The target was a DUF4387 domain-containing protein from Actinomycetota.

Target sequence: METLRDLAKTLRSKNCDPFNTTFDVFFDDPHTYRRVKESGAINAADIAAMYGIQPDQVLGIYFLDGAMAFKVTIVKDIPSSDPDCKDVFGAHQHLQLSNVPIPERSCQ

Starting nanobody, numbered sequentially along the chain: DVQLVESGGGLVQPGGSLRLSCAASESSYLSGMMAWYRQGPGEQRELVAVIFVNGASDYADSVKGRFTISRDNAKNMVYLLMSNLRPEDTAVYYCNRFQSGPWGQGTQVTVSS

Structure prediction before any mutation:
């Protein structure tokens, strides 16, 4: 399987508030960017499933064609008061998204 | 809490076929991305197949062309059709949301030489 990690140049996450996380995904090739955008794999229902949240907790998915990038913002249920779990600084939160397979048979 | 029930496993000869089924106690649990995983003896659980909400699917290289993941929205079921089975396909098979949620008991598939 080719994953988002295999196709993207850069994936990163940032905590915006105690409950909000933004994922930034950047590409360096326009054909690869378009493959990912048009695959249908990056959507609210599937992101909700992989993070164990409801689809309305996916606050936004934004494809920025000029930057060859997309952004996803989710509401997470992990409380900011969990000091022993390093996932609170968001370093590991993009791992689930980065592992998502991108189907080759997108409608291009 | 949601319970997942895998079924359809068994003992099969090399070259044989099986269809695995996955049901969830809540029908909405199966409406998003779903995956099949397997775990052989002493091995880590590995991703075998994935189906997206739009119906697209993808497969591990070791099973491409032999396995087919599918979904029946009317029955709230996810399936894995396994064809041309090999001894290395012997494992406990689990369905789950991609990387999330509780694990079921799994269903044993044994391909005897």
């Amino acid at each position: 399987m080719e994953t988002l990690r295999d196709l993207a140049k850069t994936l990163r996450s940032k905590n915006c508030d105690p409950f909000n996380t933004t994922f930034d995904v950047f590409f360096d090739d326009p054909h690869t960017y378009r493959r990912v955008k048009e695959s249908g794999a990056i959507n609210a229902a599937d992101i909700a499933a992989m993070y164990g949240i409801q689809p309305d907790q996916v606050l936004g998915i934004y494809f920025l064609d000029g930057a060859m990038a997309f952004k996803v913002t989710i509401v997470k249920d992990i409380p900011s008061s969990d000091p022993d779990c390093k996932d609170v600084f968001g370093a590991h939160q993009h791992l689930q998204l980065s592992n998502v397979p991108i189907p080759e048979r997108s409608c291009q | 809490d949601v319970q997942l029930v895998e079924s359809g496993g068994g003992l099969v000869q090399p070259g044989g076929s099986l269809r695995l089924s996955c049901a969830a106690s809540e029908s909405s649990y199966l409406s998003g991305m779903m995956a099949w995983y397997r775990q052989g003896p002493g091995e880590q659980r590995e991703l075998v197949a994935v189906i997206f909400v739009n119906g697209a699917s993808d497969y591990a290289d070791s099973v491409k062309g032999r396995f087919t993941i599918s979904r029946d929205n009317a029955k709230n079921m996810v399936y894995l059709l396994m064809s041309n089975l090999r001894p290395e396909d012997t494992a406990v098979y689990y369905c789950n949301r991609f990387q999330s949620g509780p694990w079921g008991q799994g269903t044993q598939v044994t391909v005897s030489s």

All structures and outcomes here were computed predictions for the binding interface, not measurements.

Carrying Gly32Asp in CDR1, the first mutant was predicted to bind far worse than the reference, meaning the best design so far, here the starting nanobody. Gly32 had only grazed the target's Ala45 and Asp46, and with aspartate the complex could not be modelled reliably. A carboxylate was probably ill suited to a spot beside a methyl group and another acid.

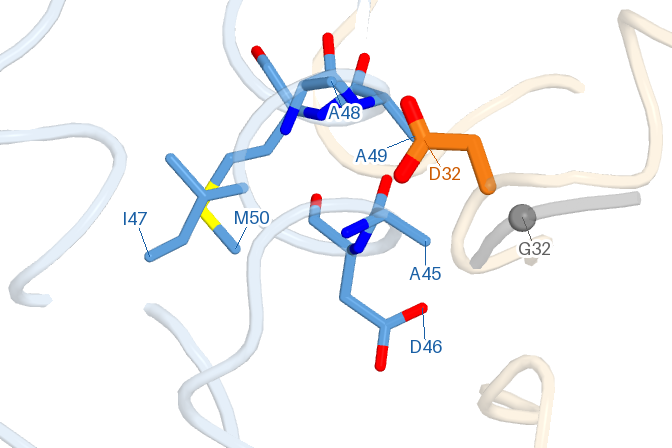
Gly32Asp, overlaid on the earlier design's pose near target Ala45, Asp46 and Ala49, with the old residue gray, the new one orange and the target blue. Dashes in these pictures mark polar contacts in a single prediction; a bond that most other predictions lack is treated as absent in the text.

Versus the reference, Val53Ser with Ala56Arg in CDR2 was predicted to bind better. Val53 had rested against target Ala45 and Asp46. Serine kept the backbone hydrogen bond to Asp46 and added side-chain bonds to target Asn43 and Asp46. Where Ala56 had scarcely reached target Pro103, arginine lay against it and hydrogen-bonded to the backbone of Ser39 and Glu104. Either substitution could have supplied the gain, and this mutant became the reference.

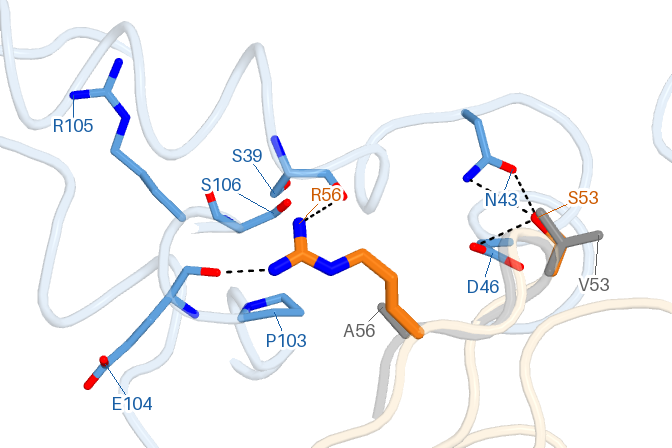
Val53Ser and Ala56Arg with target Ser39, Asn43, Asp46, Pro103 and Glu104.

Against the new reference, Phe98Tyr in CDR3 was predicted to leave the nanobody a poorer binder. Both rings sat on target Asn99, Val100 and Pro101, and tyrosine added a hydrogen bond to the Asn99 backbone. The contacts alone did not explain the loss, though the bond may not have repaid the cost of stripping water from the hydroxyl.

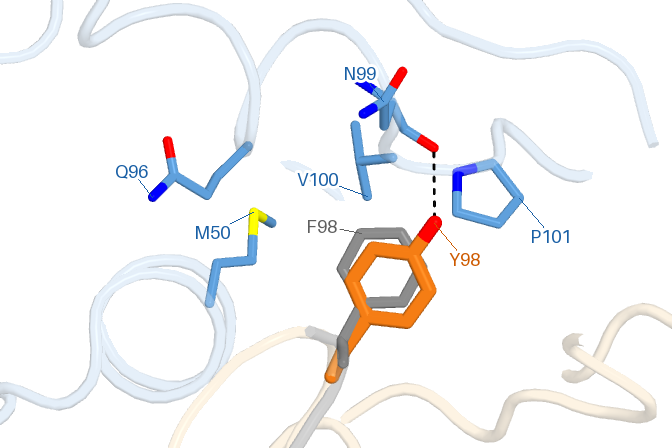
Phe98Tyr with target Met50, Asn99, Val100 and Pro101.

With Arg56His, modelled binding dropped. Histidine kept the hydrogen bond to the backbone of target Ser39 but lost both the bond to Glu104 and the packing on Pro103. The binder's Met33 also came away from target Met50. The small polar ring seemed to cover less of this surface than arginine had.

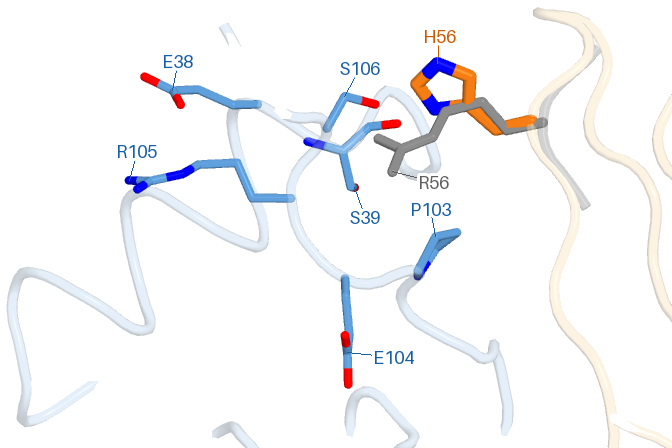
Arg56His with target Ser39, Pro103 and Glu104.

Carrying Phe52Trp in CDR2, the nanobody was expected to bind worse. Phe52 had nestled among target Ala41, Asp46, Val100, Pro101 and Pro103. Tryptophan traded Val100 for Ile102 and hydrogen-bonded to the Pro101 backbone, while the binder's Met33 moved from target Met50 toward Pro101. The larger ring may have disturbed an already close fit.

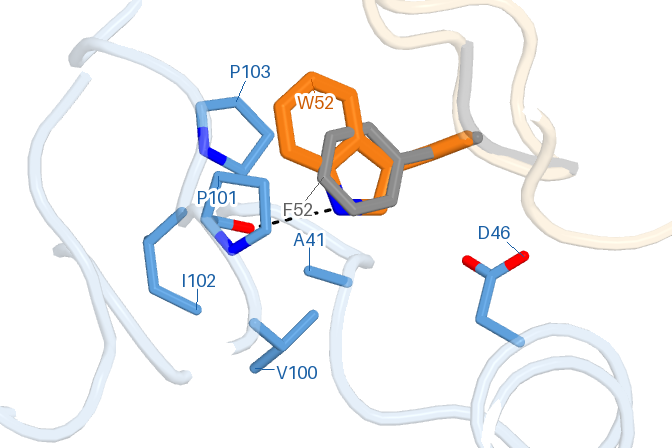
Phe52Trp with target Ala41, Asp46 and Val100 through Pro103.

Versus the reference, Tyr59Thr in CDR2 with Arg97Asp in CDR3 bound worse in the prediction. Position 59 only brushed target Met1 with either side chain. Arg97, however, had lain on target Ala49 and hydrogen-bonded to the backbone of Ala48 and Ile53, whereas aspartate hardly reached Ala49 and Met50. A short acid cannot donate such bonds, making Arg97Asp the likelier cause, although it was not tested alone.

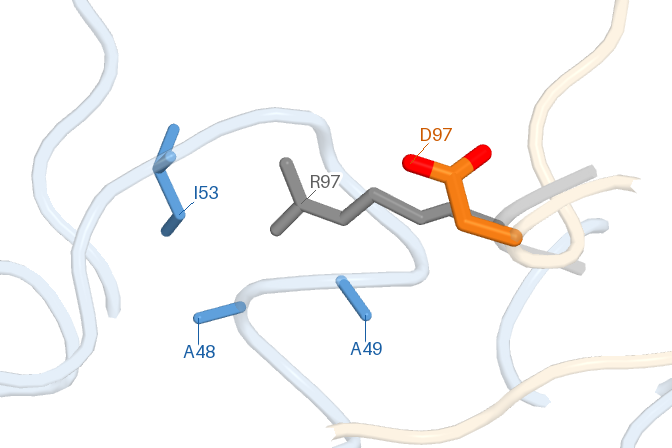
Arg97Asp with target Ala48, Ala49 and Ile53.

Together, Arg56Tyr, Arg97Leu and Phe98Tyr were predicted to make a much poorer binder. Tyr56 retained contact with target Pro103 and Leu97 grazed Ala49, but the hydrogen bonds of both arginines were gone. Tyr98 again bonded to the backbone of target Asn99. Since Phe98Tyr alone had cost less, replacing one or both arginines probably deepened the loss.

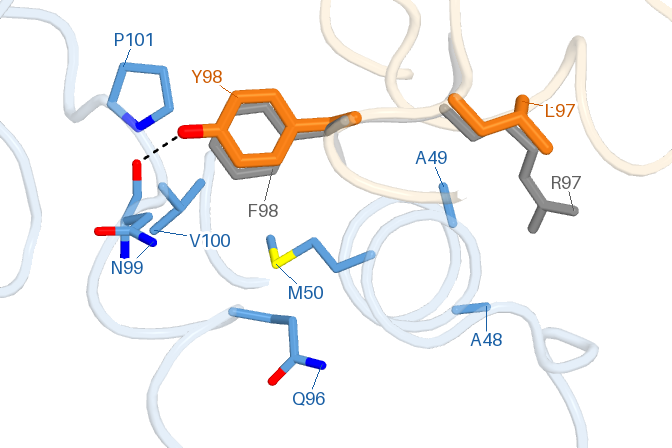
Phe98Tyr and Arg97Leu with target Ala48, Ala49, Asn99, Val100 and Pro101.

When Phe52Trp, Asn54Ser and Arg56Tyr were combined in CDR2, modelled binding fell steeply. Trp52 again missed target Val100. Asn54 had hydrogen-bonded to the backbone of target Ser39, but the shorter serine made no lasting contact, and Tyr56 kept only the packing on Pro103. The loop thus lost its hold on Ser39, which may have compounded the cost of tryptophan.

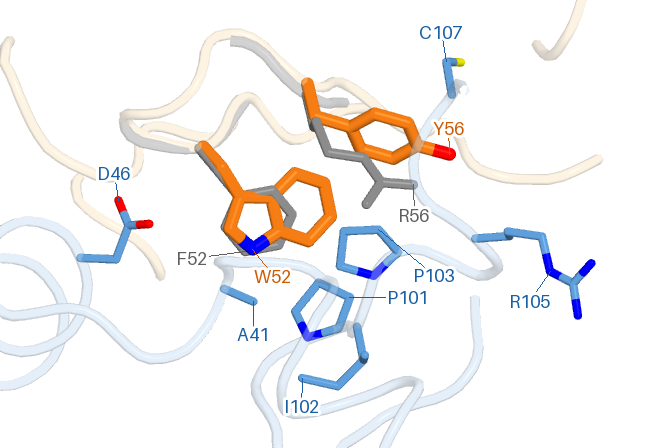
Phe52Trp and Arg56Tyr with target Ala41, Asp46, Pro101 and Pro103.

Carrying Met33His in CDR1 with Arg97Leu and Ser100Val in CDR3, the nanobody was predicted to bind far worse. Met33 had lain against target Asp46, Met50 and Val100, and Ser100 had touched Met50 and hydrogen-bonded to the Ala49 backbone. The mutant had no dependable binding mode. It put a polar ring on a largely nonpolar patch and removed hydrogen-bond donors at 97 and 100, but these effects could not be separated.

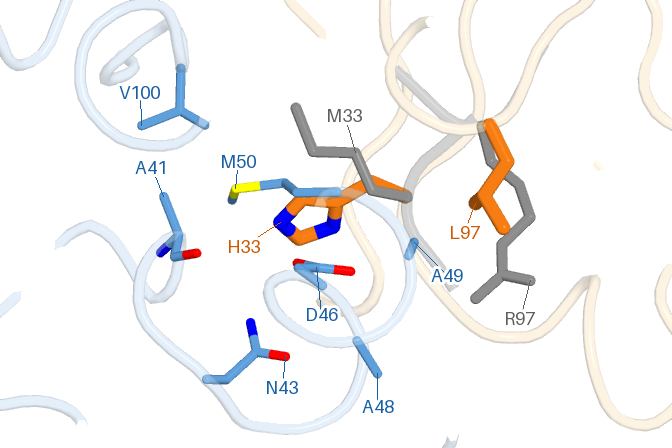
Met33His and Arg97Leu, overlaid on the earlier design's pose near target Asp46, Ala49, Met50 and Val100.

Versus the reference, Ser53Lys with Arg97Pro also gave far worse computed binding. The mutant's placement was too uncertain to read contacts from. Lysine may have been too long for the spot where serine bridged target Asn43 and Asp46, despite its favorable charge. Proline could not make arginine's hydrogen bonds and may have distorted CDR3.

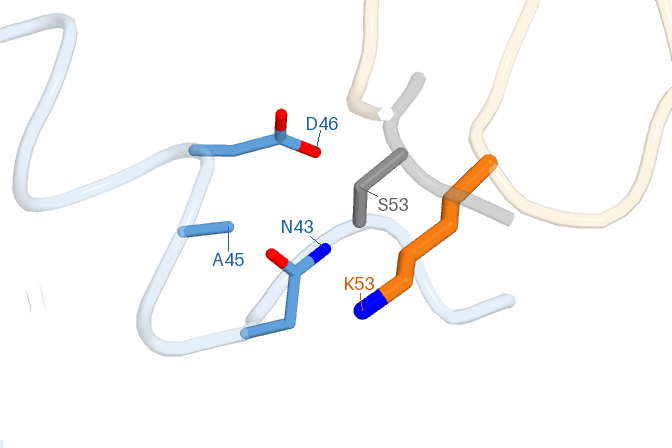
Ser53Lys with target Asn43, Ala45 and Asp46.

Met33Ile, together with Asn54Thr and Asp58Ala in CDR2, was predicted to leave binding about unchanged. Ile33 kept the backbone hydrogen bond and packing with target Asp46 but lost Met50 and Val100. Thr54 exchanged the bond to target Ser39 for contact with Gly40, and Ala58 touched Pro101 as well as Met1. Elsewhere, the binder's framework Lys64 gained a salt bridge with target Glu104, while its Ser100 lost the bond to Ala49. Gains and losses apparently balanced, and the reference stayed.

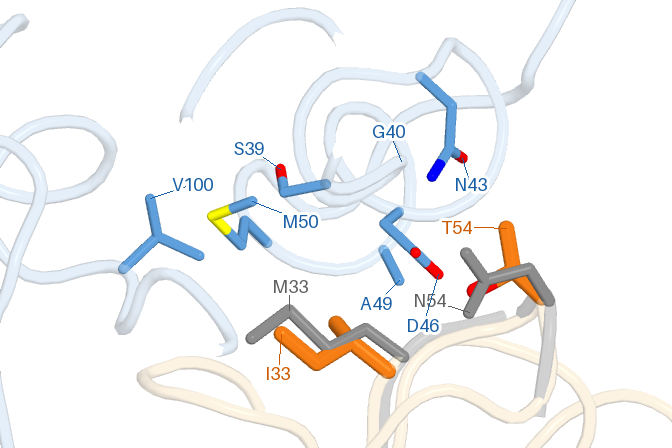
Met33Ile and Asn54Thr with target Ser39, Gly40, Asp46, Met50 and Val100.

With Gly32Val, modelled binding rose. Where glycine had offered almost nothing, valine packed against target Ala45 and Ala49. Nearby contacts shifted too, with the binder's Met33 leaving target Met50 and Val100 for Pro101. Set beside the aspartate result, this suggested that the two helical alanines favored a compact nonpolar partner. This mutant became the reference.

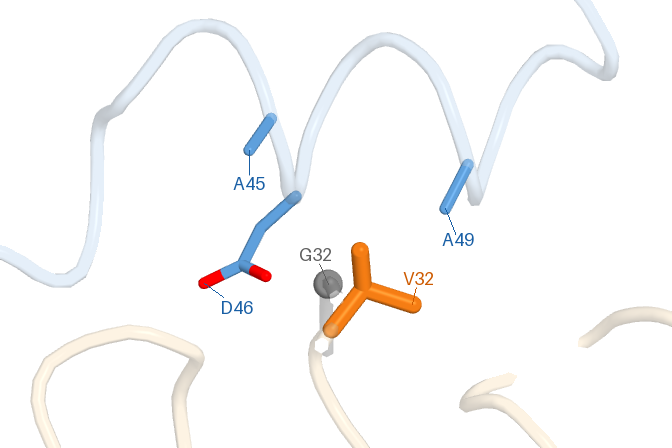
Gly32Val with target Ala45, Asp46 and Ala49.

Carrying Met33Leu, Asn54Thr and Asp58Ala, the nanobody was predicted to bind better still. Leu33 kept both interactions with target Asp46 and reached Met50 in place of Pro101. Thr54 gave up the bond to target Ser39 but hydrogen-bonded to the Gly40 backbone and packed against Gly40 and Asn43. Ala58 kept target Met1 and lost Pro103, and the binder's Arg56 gained bonds to the backbone of target Glu38 and Ser39.

Leucine may have suited position 33 better than isoleucine, which had missed Met50. However, the isoleucine mutant had also lacked Val32, so no single substitution could be credited. All three were carried into the new reference.

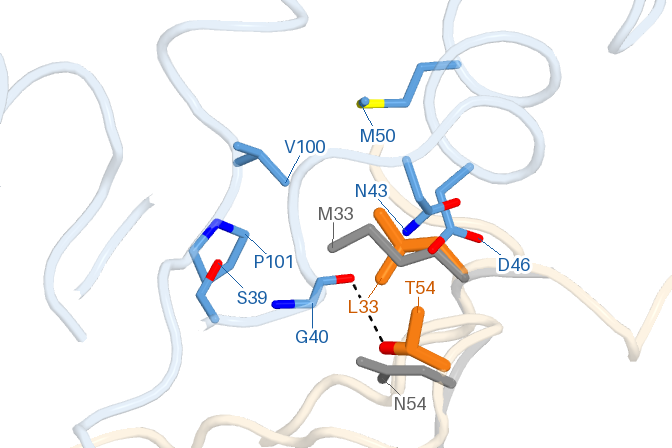
Met33Leu and Asn54Thr with target Ser39, Gly40, Asn43, Asp46 and Met50.

Versus that reference, Phe98Met with Gln99His in CDR3 was expected to bind far worse. Phe98 had spanned target Met50, Asn99, Val100 and Pro101, and methionine retained only Pro101. Position 99 moved from target Asn99 to Met50, while the binder's Thr54 and Arg56 lost their bonds to target Gly40 and Glu38. A flexible chain was probably a poor stand-in for the broad ring, though histidine may have contributed.

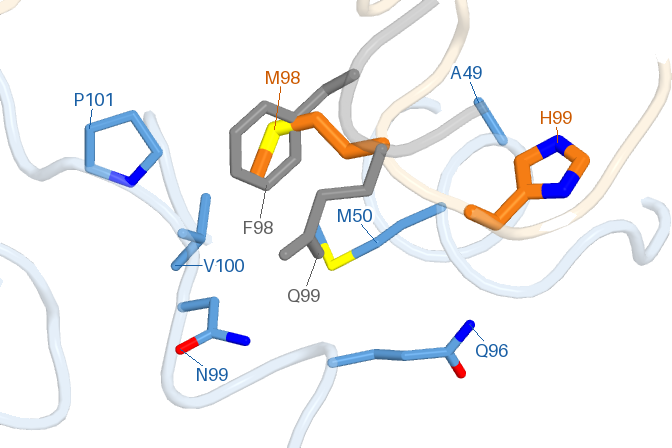
Phe98Met and Gln99His with target Met50, Asn99, Val100 and Pro101.

Against the reference, Phe52Tyr, Arg56Ile and Phe98Tyr were predicted to yield a much poorer binder. Tyr52 bonded to the backbone of target Pro101 but lost Asp46, and Tyr98 bonded to that of Asn99 but lost Met50 and Val100. Ile56 kept target Pro103 and none of arginine's hydrogen bonds. The new polar contacts apparently could not offset the combined losses.

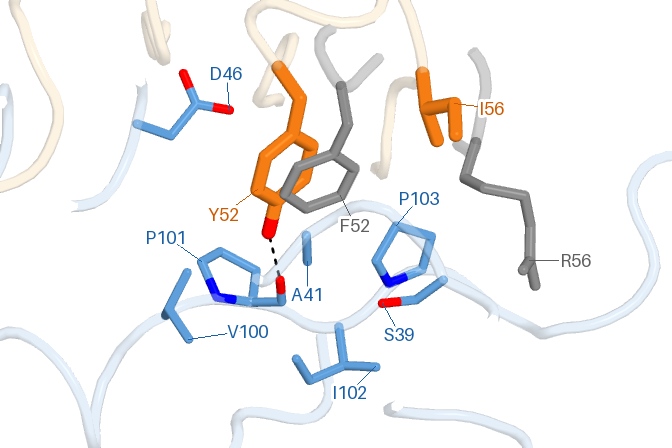
Phe52Tyr and Arg56Ile with target Ser39, Asp46, Val100, Pro101 and Pro103.

With only Phe52Tyr and Phe98Tyr, modelled binding again dropped sharply, so a large loss did not require replacing Arg56. Both tyrosines made the same backbone bonds and kept most of their packing. However, the binder's Tyr98 and Leu33 lost target Met50, and its Val32 lost Ala45. The added hydroxyls may have unsettled the neighboring nonpolar contacts.

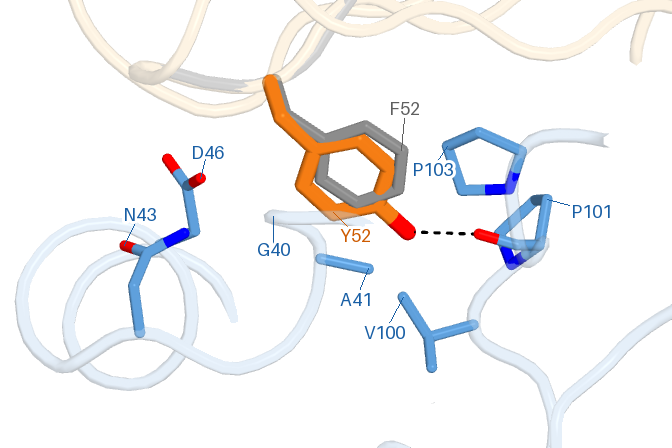
Phe52Tyr with target Ala41, Asp46, Val100, Pro101 and Pro103.

Carrying Arg56Phe, the nanobody was predicted to bind about as well as the reference, which was retained. Arginine's hydrogen bonds to target Glu38, Ser39 and Glu104 disappeared, but the ring lay across Ser39, Gly40 and Pro103. Broad packing could apparently substitute for those bonds. Histidine had lost Pro103, while tyrosine and isoleucine, tested only in combinations, had touched Pro103 alone.

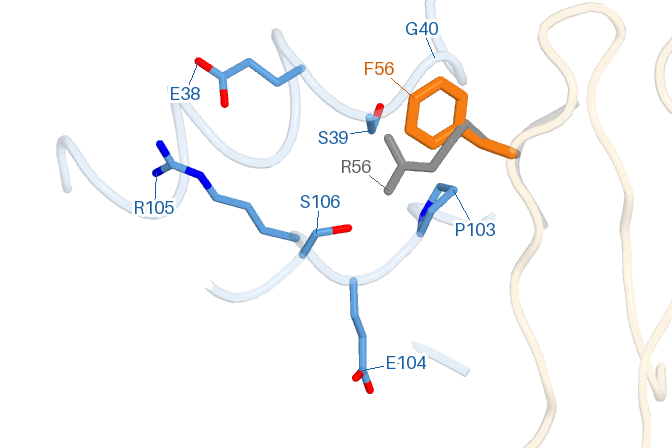
Arg56Phe with target Ser39, Gly40, Pro103 and Glu104.

The best design therefore carried Gly32Val, Met33Leu, Val53Ser, Asn54Thr, Ala56Arg and Asp58Ala. It was predicted to bind far better than the starting nanobody, with a confidently modelled interface.

Final sequence: DVQLVESGGGLVQPGGSLRLSCAASESSYLSVLMAWYRQGPGEQRELVAVIFSTGRSAYADSVKGRFTISRDNAKNMVYLLMSNLRPEDTAVYYCNRFQSGPWGQGTQVTVSS

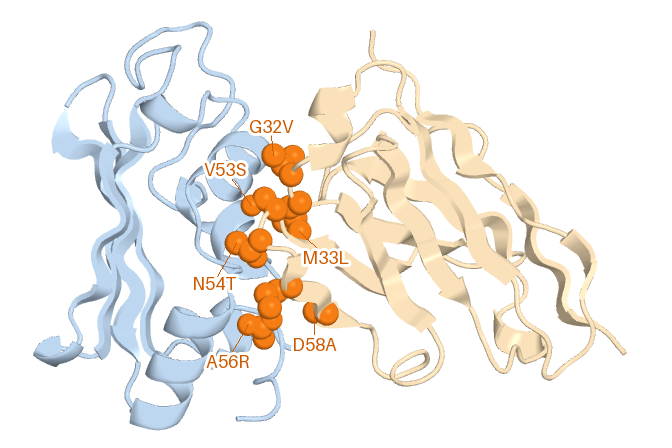
The whole final complex, with the target pale blue, the binder pale orange and the side chains that differ from the start as orange spheres.

The predictions favored a nonpolar center built on binder Phe52 and Phe98, which together covered target Ala41, Met50 and the stretch around Val100 and Pro101. Beside them, they favored compact hydrophobic residues in CDR1: valine at 32 against target Ala45 and Ala49, and leucine at 33 against Asp46 and Met50. In CDR2, small hydroxyl-bearing residues suited target Gly40, Asn43 and Asp46, although Ser53 and Thr54, like Leu33 and Ala58, were only tested in combinations. Position 56 favored a side chain able to span target Ser39 and Pro103, either arginine through hydrogen bonds and packing or phenylalanine through packing alone.

The predictions argued against an acid at binder position 32, histidine at 56, and larger or more polar rings at 52 and 98, even when those rings added a hydrogen bond. They also favored leaving Arg97 in place, with less certainty: every mutant that replaced it fared worse, but each carried other substitutions, and the arginine made no steady target contact in the final model.